Tuning an antibody against a DUF5615 protein

The starting design is an antibody Fv that sits across two neighboring patches of its target, a DUF5615 domain-containing protein from a Chloroflexota bacterium. Every structure and outcome here is a model's prediction rather than a laboratory measurement.

Target sequence: MANPEPPLYLDECVALEVGERLRRAGFDVVTAHECGALGASDEAQLELATRMGRVLVTHNARHFAPLGREWFLSGRRHAGIIIVPLCPPSEVCARVLKLLASQQLSLEDQVLWASE

Starting design: VH: DVQLQESGPSLVKPSQTLSLTCSVTGDSVSKIVWSWIRKFPGNRLEYMGYVVNEASTYYNPSLKSRISITRDTSKNQYYLDLNSVTTEDTATYYCANIFLDYWGQGTLVTVSA VL: DIVLTQSPATLSVTPGNSVSLSCRASQSVRANLHWYQQKSHESPRLLIKAAKTLESGIPSRFSGSGSGTDFTLSINSVETEDFGMYFCQQDYRRSPTFGGGTKLEIK

Modelled complex:
């Protein structure tokens, strides 16, 4: 059974243009802006993405890497976290696409770095 | 503080469309994605779905062909439409944020001929 | 769908005594299990998040335990304000489901 590309949630630090580029590449994307989640805590962002079954995309490694580890150790599930360096939107999109192309299975509970 | 108020008819006839409104007031920045939940007479709770925007919704598969959840951001209102109702759709209907930690007061809808 | 089975359906208790309410999942939900209280004519109120984390403003007589498929809500020294319905809810999968509830009533 084919597993389509995962749906994505872009947190507030990711430029809206990244979302547009990912949608043109065929991804199902929602953003923190669309969810009205601006100013929400990092935990609330991860909860929102998880409830929607979406892989969270962020630049904020300092907050989301430890949060991902905390959730794993406490038995809380998440749908995946992709950490990508802050760079121009076209490069952010390219790094995310390259990372996802290298993954064949679910990103559940994974914290992955799209560092190229 | 965030306040949620469900409104709509308390009585709907079978085969009609049940239509409810959730009005949201107060600071809702972190709680803008809203859900609908219903509680049947036997205390069974059922999650119905949520809406982000017209292109991004989630509906419980058990309701998928009958349910529509929409929003009007200019009014801070969210709408539930449930088509082709039967007496089995009699329930108290709640709106709540997607995290299910803020709930409206609920509105009882009876489906009866 | 993940079925949550709560037991007992009704629990009669004299105030001051302690009780435990059970929620059993049809498959593992790991720690993605939450507890709600609903009093008559009120909306559900979140008590316990993620199996064991007490929500702000909830009295410390409430506690939660368990993971995987077996979960317990404990109320130490029940007070008269605690009577009502208690529901468990899972969000491990995208179709959240609720248990059938336990009614806590005065003996």

The heavy chain covers a largely nonpolar helical patch around the target's Cys35, Leu48 and Met52. The light chain meets target loops at Gly75 to Arg77 and at Glu108 and Asp109. Both chains reach the target's Arg51. Numbering is sequential along each chain, and binder residues are marked heavy or light. Each trial makes replacements in the incumbent, the best design so far.

The first trial is light R30H/R94Q. Light Arg30 hydrogen-bonds to the target backbone at Gly75 and Arg76 and pairs with Asp109, while light Arg94 bonds to the backbone of Met52. Where does this variant land relative to the start? Above it, by prediction, so both replacements carry forward. Light His30 bonds to the target's Arg77, and light Gln94 to the backbone of Arg51. Shedding positive charge near an arginine-rich surface may help, though neither replacement is tested alone.

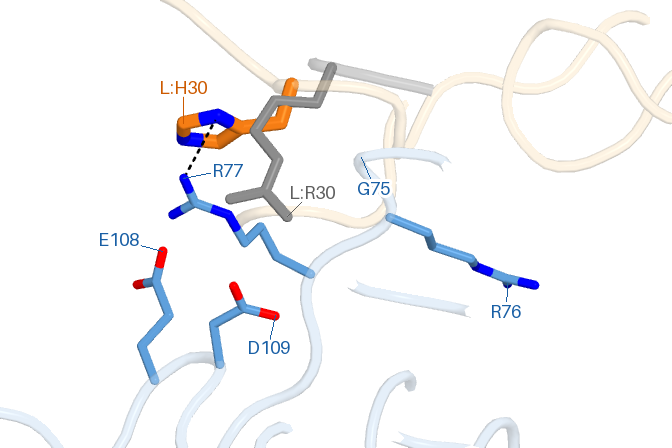
Light R30H beside the target's Gly75, Arg77 and Asp109, with the old side chain gray, the new one orange and target residues blue. Dashes in these pictures mark polar contacts in a single prediction; the text counts only contacts that most of the models share.

Heavy Ile98 rests against the target's Leu48, Arg51 and Met52, and light Lys49 forms a salt bridge with Glu47 close to Arg76. Does heavy I98V with light K49D damage the interface? Yes, predicted binding suffers badly, and the model cannot place the antibody reliably. Valine may underfill the nonpolar patch, and aspartate would face Glu47 with a like charge.

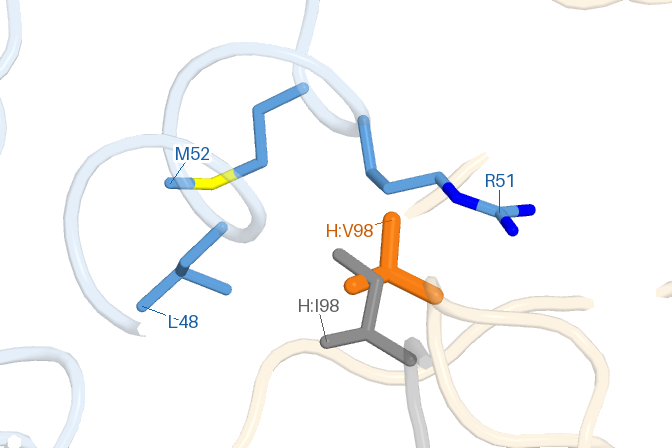
Heavy I98V with the target's Leu48, Arg51 and Met52.

Heavy Ile32 makes a backbone hydrogen bond with the target's Cys35, and light His30 touches Arg77. Would binding be better or worse after heavy I32L with light H30E? Far worse, the model predicts, with no dependable arrangement left. Leucine could keep a backbone bond, so suspicion falls on the new negative charge near the target's Glu108 and Asp109.

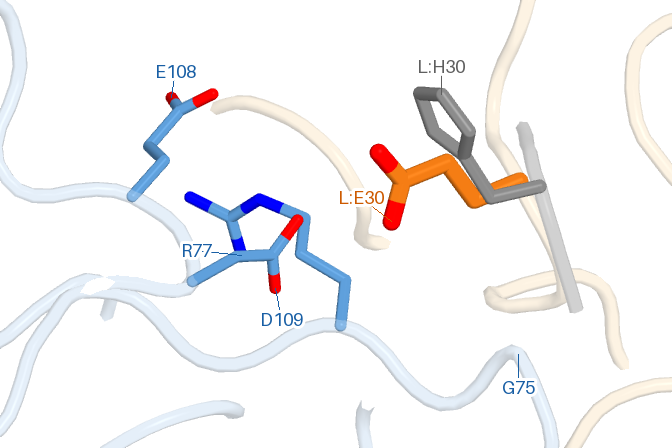
Light H30E among the target's Gly75, Arg77, Glu108 and Asp109.

Heavy Val52 lies against the target's Glu34 and Cys35, and light Gln94 bonds to the Arg51 backbone. Is heavy V52I with light Q94E a good idea for binding? No, expected affinity drops. Heavy Ile52 additionally reaches Met52, but light Glu94 finds no stable partner. The lost hydrogen bond may matter, since glutamate lacks the amide that lets glutamine donate to a backbone carbonyl.

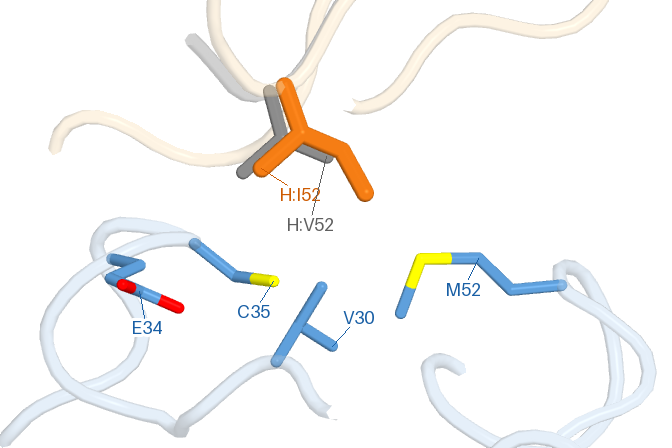
Heavy V52I near the target's Glu34, Cys35 and Met52.

Light Lys49 pairs with the target's Glu47, and light Asp91 with Arg51 and Arg76. Would light K49Y/D91W bind more weakly or more strongly? Much more weakly, in the prediction, and the complex becomes uncertain. Neutral rings cannot form those salt bridges and may crowd the site.

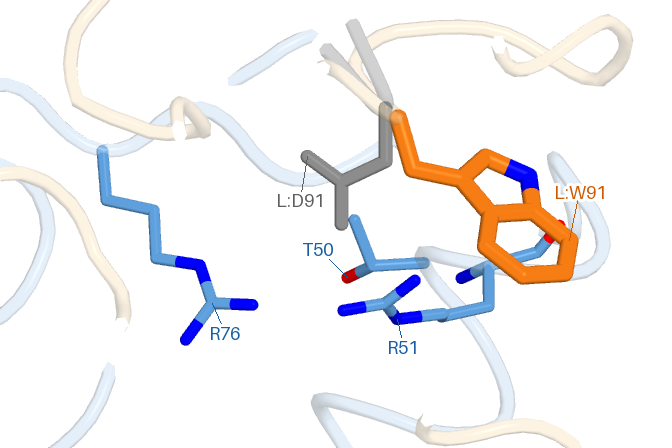
Light D91W overlaid on the earlier design's pose, with the target's Arg51 and Arg76.

Next comes light H30E alone, replacing the histidine that bonds to the target's Arg77. Where does it land relative to the incumbent? Far below, with no trustworthy binding mode predicted. Repulsion from Glu108 and Asp109 plausibly outweighs any attraction to Arg77. This replacement could account for the earlier paired loss, leaving heavy I32L unjudged.

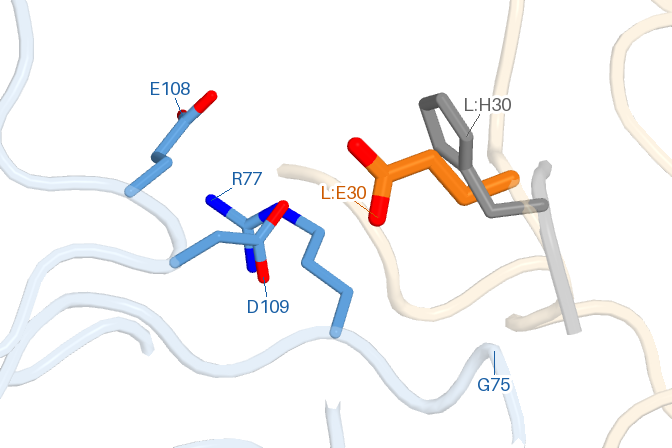
Light H30E with the target's Arg77, Glu108 and Asp109.

Heavy Phe99 lies over the target's Glu47 and Leu48, and light Ala31 sits against Gly75, bonded backbone to backbone. Does heavy F99L with light A31D harm the interface? Yes, severely, according to the model, which settles on no clear fit. Leucine offers less surface than the ring, and aspartate may bury a charge against the target's loop.

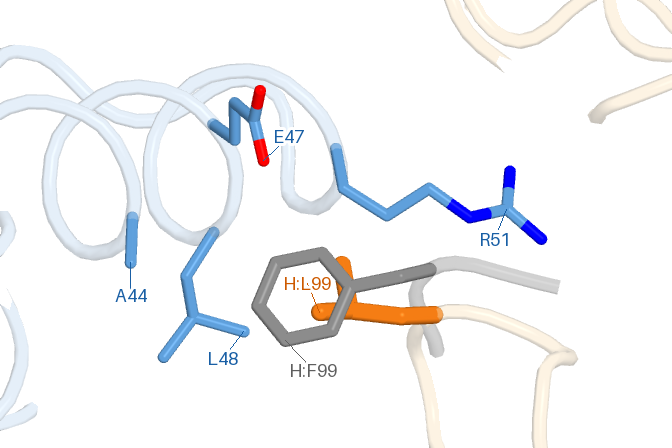
Heavy F99L near the target's Ala44, Glu47, Leu48 and Arg51.

Heavy Tyr50 contacts the target's Met52, while light Ala31 nestles against Gly75. Is binding better or worse after heavy Y50L with light A31Y? It is predicted to be much worse, with the antibody's placement unresolved. A tyrosine may not fit so near the target's backbone, though losing the heavy chain's ring could also contribute.

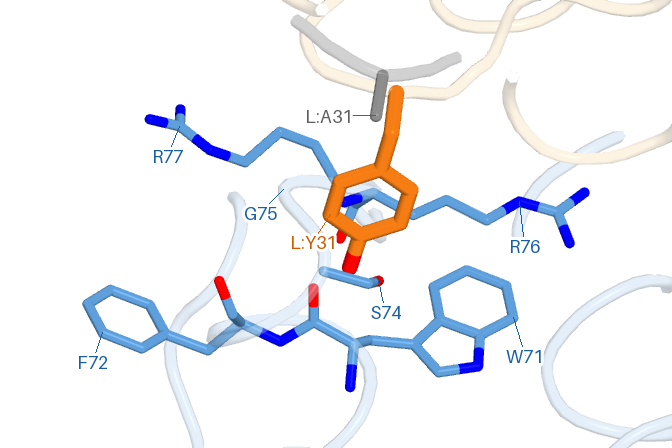
Light A31Y overlaid on the earlier design's pose, near the target's Ser74, Gly75 and Arg76.

Heavy Asn53 only grazes the target's Glu34. Is heavy N53S a good idea or a bad one? Good: predicted affinity rises, and this becomes the incumbent. The serine makes no lasting target contact, and heavy Val33 loses touch with Leu48, so the contacts do not explain the gain.

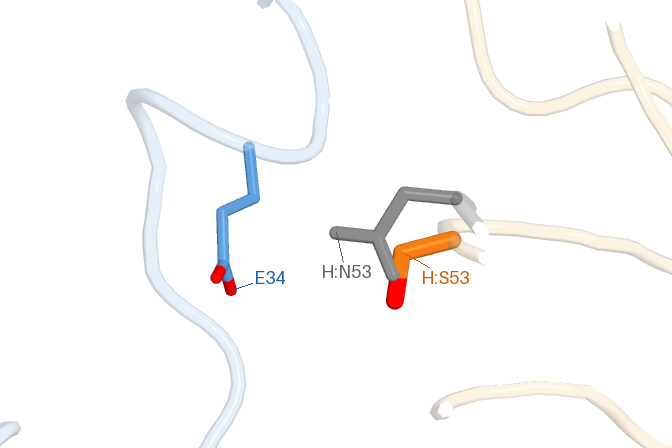
Heavy N53S beside the target's Glu34.

Heavy Ser53 stands clear of the target, and light His30 leans on Arg77. Would restoring both originals, heavy S53N with light H30R, weaken or strengthen binding? Weaken it, the model suggests. Light Arg30 regains its salt bridge to Asp109, but heavy Asn53 again only brushes Glu34, and light Asn32 and Tyr92 lose some packing. Undoing the previous gain may explain the drop.

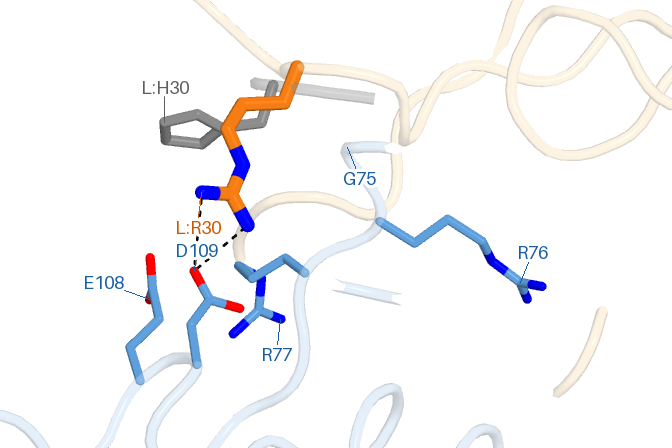
Light H30R with the target's Gly75, Arg77 and Asp109.

Heavy Val33 touches the target's Cys35 and Met52, while heavy Ser53 has no regular partner. Where does heavy V33G/S53N land? Above the incumbent in predicted binding, so both are kept. Heavy Gly33 makes no steady contact, but heavy Asn53 now bonds to the backbone of Glu34, and heavy Ile32 engages Cys35 and Leu48. Removing the valine may let these loops settle differently, making a previously unhelpful asparagine useful.

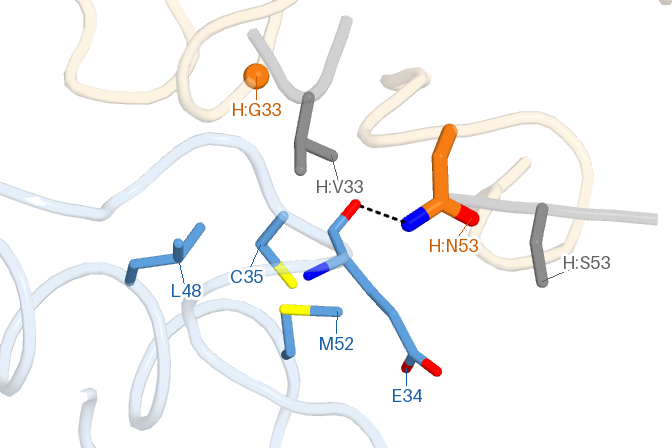
Heavy V33G/S53N with the target's Glu34, Cys35, Leu48 and Met52.

Light Asp91 holds a salt bridge to the target's Arg51. Does light D91Y damage the interface? Yes, computed binding falls sharply and no convincing complex emerges. As with tryptophan here, a large neutral ring replaces a compact acid, so lost charge pairing, crowding or both are plausible causes.

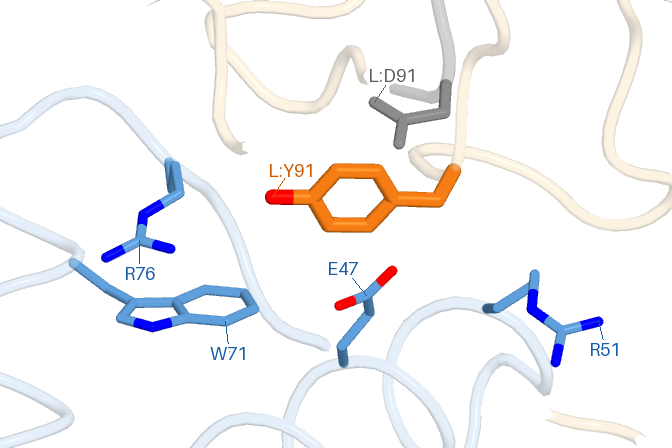
Light D91Y near the target's Glu47, Arg51 and Arg76.

Heavy Ile98 contacts the target's Leu48 and Arg51, and light Arg93 pairs with Glu108 near Arg77. Would heavy I98F with light R93W bind better or worse? Far worse, by prediction. Heavy Phe98 keeps the same partners, but light Trp93 only skims Glu108. Heavy Phe99 also loses Leu48, and light Gln94 loses its bond to Arg51. The missing salt bridge may be compounded by the phenylalanine nudging its neighbors.

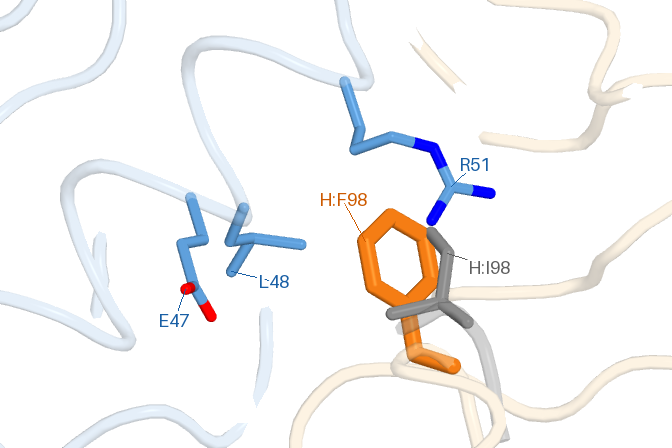
Heavy I98F with the target's Glu47, Leu48 and Arg51.

Heavy Ala55 has no consistent target contact, and light His30 now rests on Gly75. Is heavy A55E with light H30R a good idea? Yes, modelled affinity rises, and both carry forward. Light Arg30 bonds to the Gly75 backbone and pairs with Asp109, while heavy Glu55 still has no steady partner. The arginine is the visible explanation, but its mixed history suggests that context matters, and the glutamate could help indirectly.

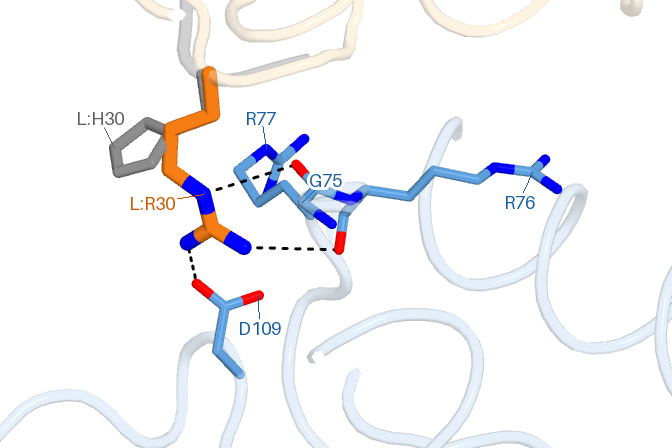
Light H30R with the target's Gly75, Arg76 and Asp109.

Light Ala31 hugs the target's Gly75, and light Tyr92 lies along Arg77, bonding to it through the backbone. Would light A31E/Y92W bind more weakly or more strongly? Much more weakly is the prediction, with no reliable docking. Both replacements add bulk against the same loop, which may leave too little room.

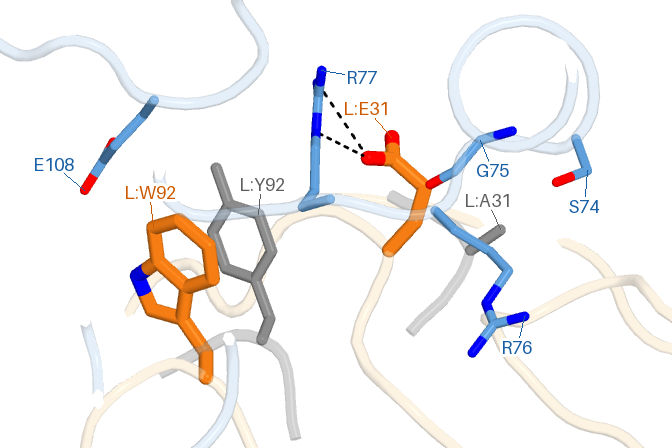
Light A31E/Y92W around the target's Gly75, Arg77 and Glu108.

Heavy Tyr50 now leans on the target's Arg51, and light Ala50 on Arg76. Where does heavy Y50L with light A50L land? Far below the incumbent, the model predicts, and its position is unclear. Leucine lacks the flat face that tyrosine offers an arginine, and on the light chain it may crowd Arg76.

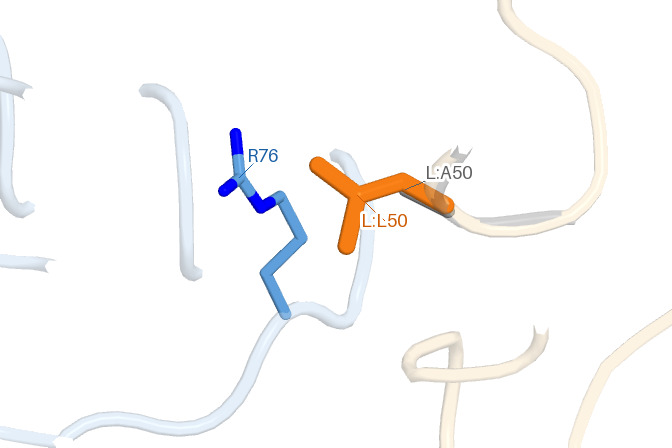
Light A50L overlaid on the earlier design's pose, beside the target's Arg76.

The best design overall is the one produced by heavy A55E with light H30R. It differs from the start by heavy V33G/A55E and light R94Q, has a confidently modelled interface and is predicted to bind far better.

Final design: VH: DVQLQESGPSLVKPSQTLSLTCSVTGDSVSKIGWSWIRKFPGNRLEYMGYVVNEESTYYNPSLKSRISITRDTSKNQYYLDLNSVTTEDTATYYCANIFLDYWGQGTLVTVSA VL: DIVLTQSPATLSVTPGNSVSLSCRASQSVRANLHWYQQKSHESPRLLIKAAKTLESGIPSRFSGSGSGTDFTLSINSVETEDFGMYFCQQDYRQSPTFGGGTKLEIK

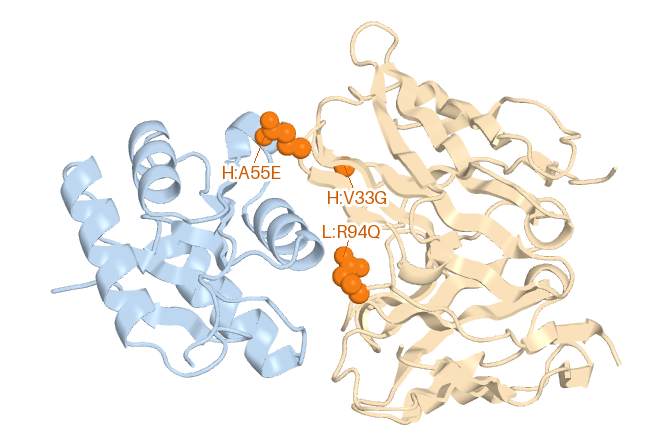
The final complex, with the target pale blue, the binder pale orange and side chains that differ from the start as orange spheres.

So what does this target want? The predictions favor surrounding its Arg51 with an acid at light 91, a neutral hydrogen-bond donor at light 94 and tyrosine at heavy 50. Over the patch around Leu48 and Met52, they favor isoleucines at heavy 32 and 98, valine at heavy 52 and phenylalanine at heavy 99. Glycine at heavy 33 goes well with an asparagine at heavy 53 that reaches the Glu34 backbone.

Along the target's Gly75 to Arg77 loop, the predictions favor small alanines at light 31 and 50, with tyrosine at light 92. The target's acids are met by positive side chains: light Lys49 for Glu47, light Arg93 for Glu108 and light Arg30 for Asp109, though histidine also serves at light 30. The clearest things to avoid are glutamate at light 30 and a bulky neutral ring at light 91, since tyrosine there, like that glutamate, is enough alone to undo the modelled interface. Enlarging light 31 also looks unfavorable, but that lesson, like most of the others, rests on paired replacements and is less certain.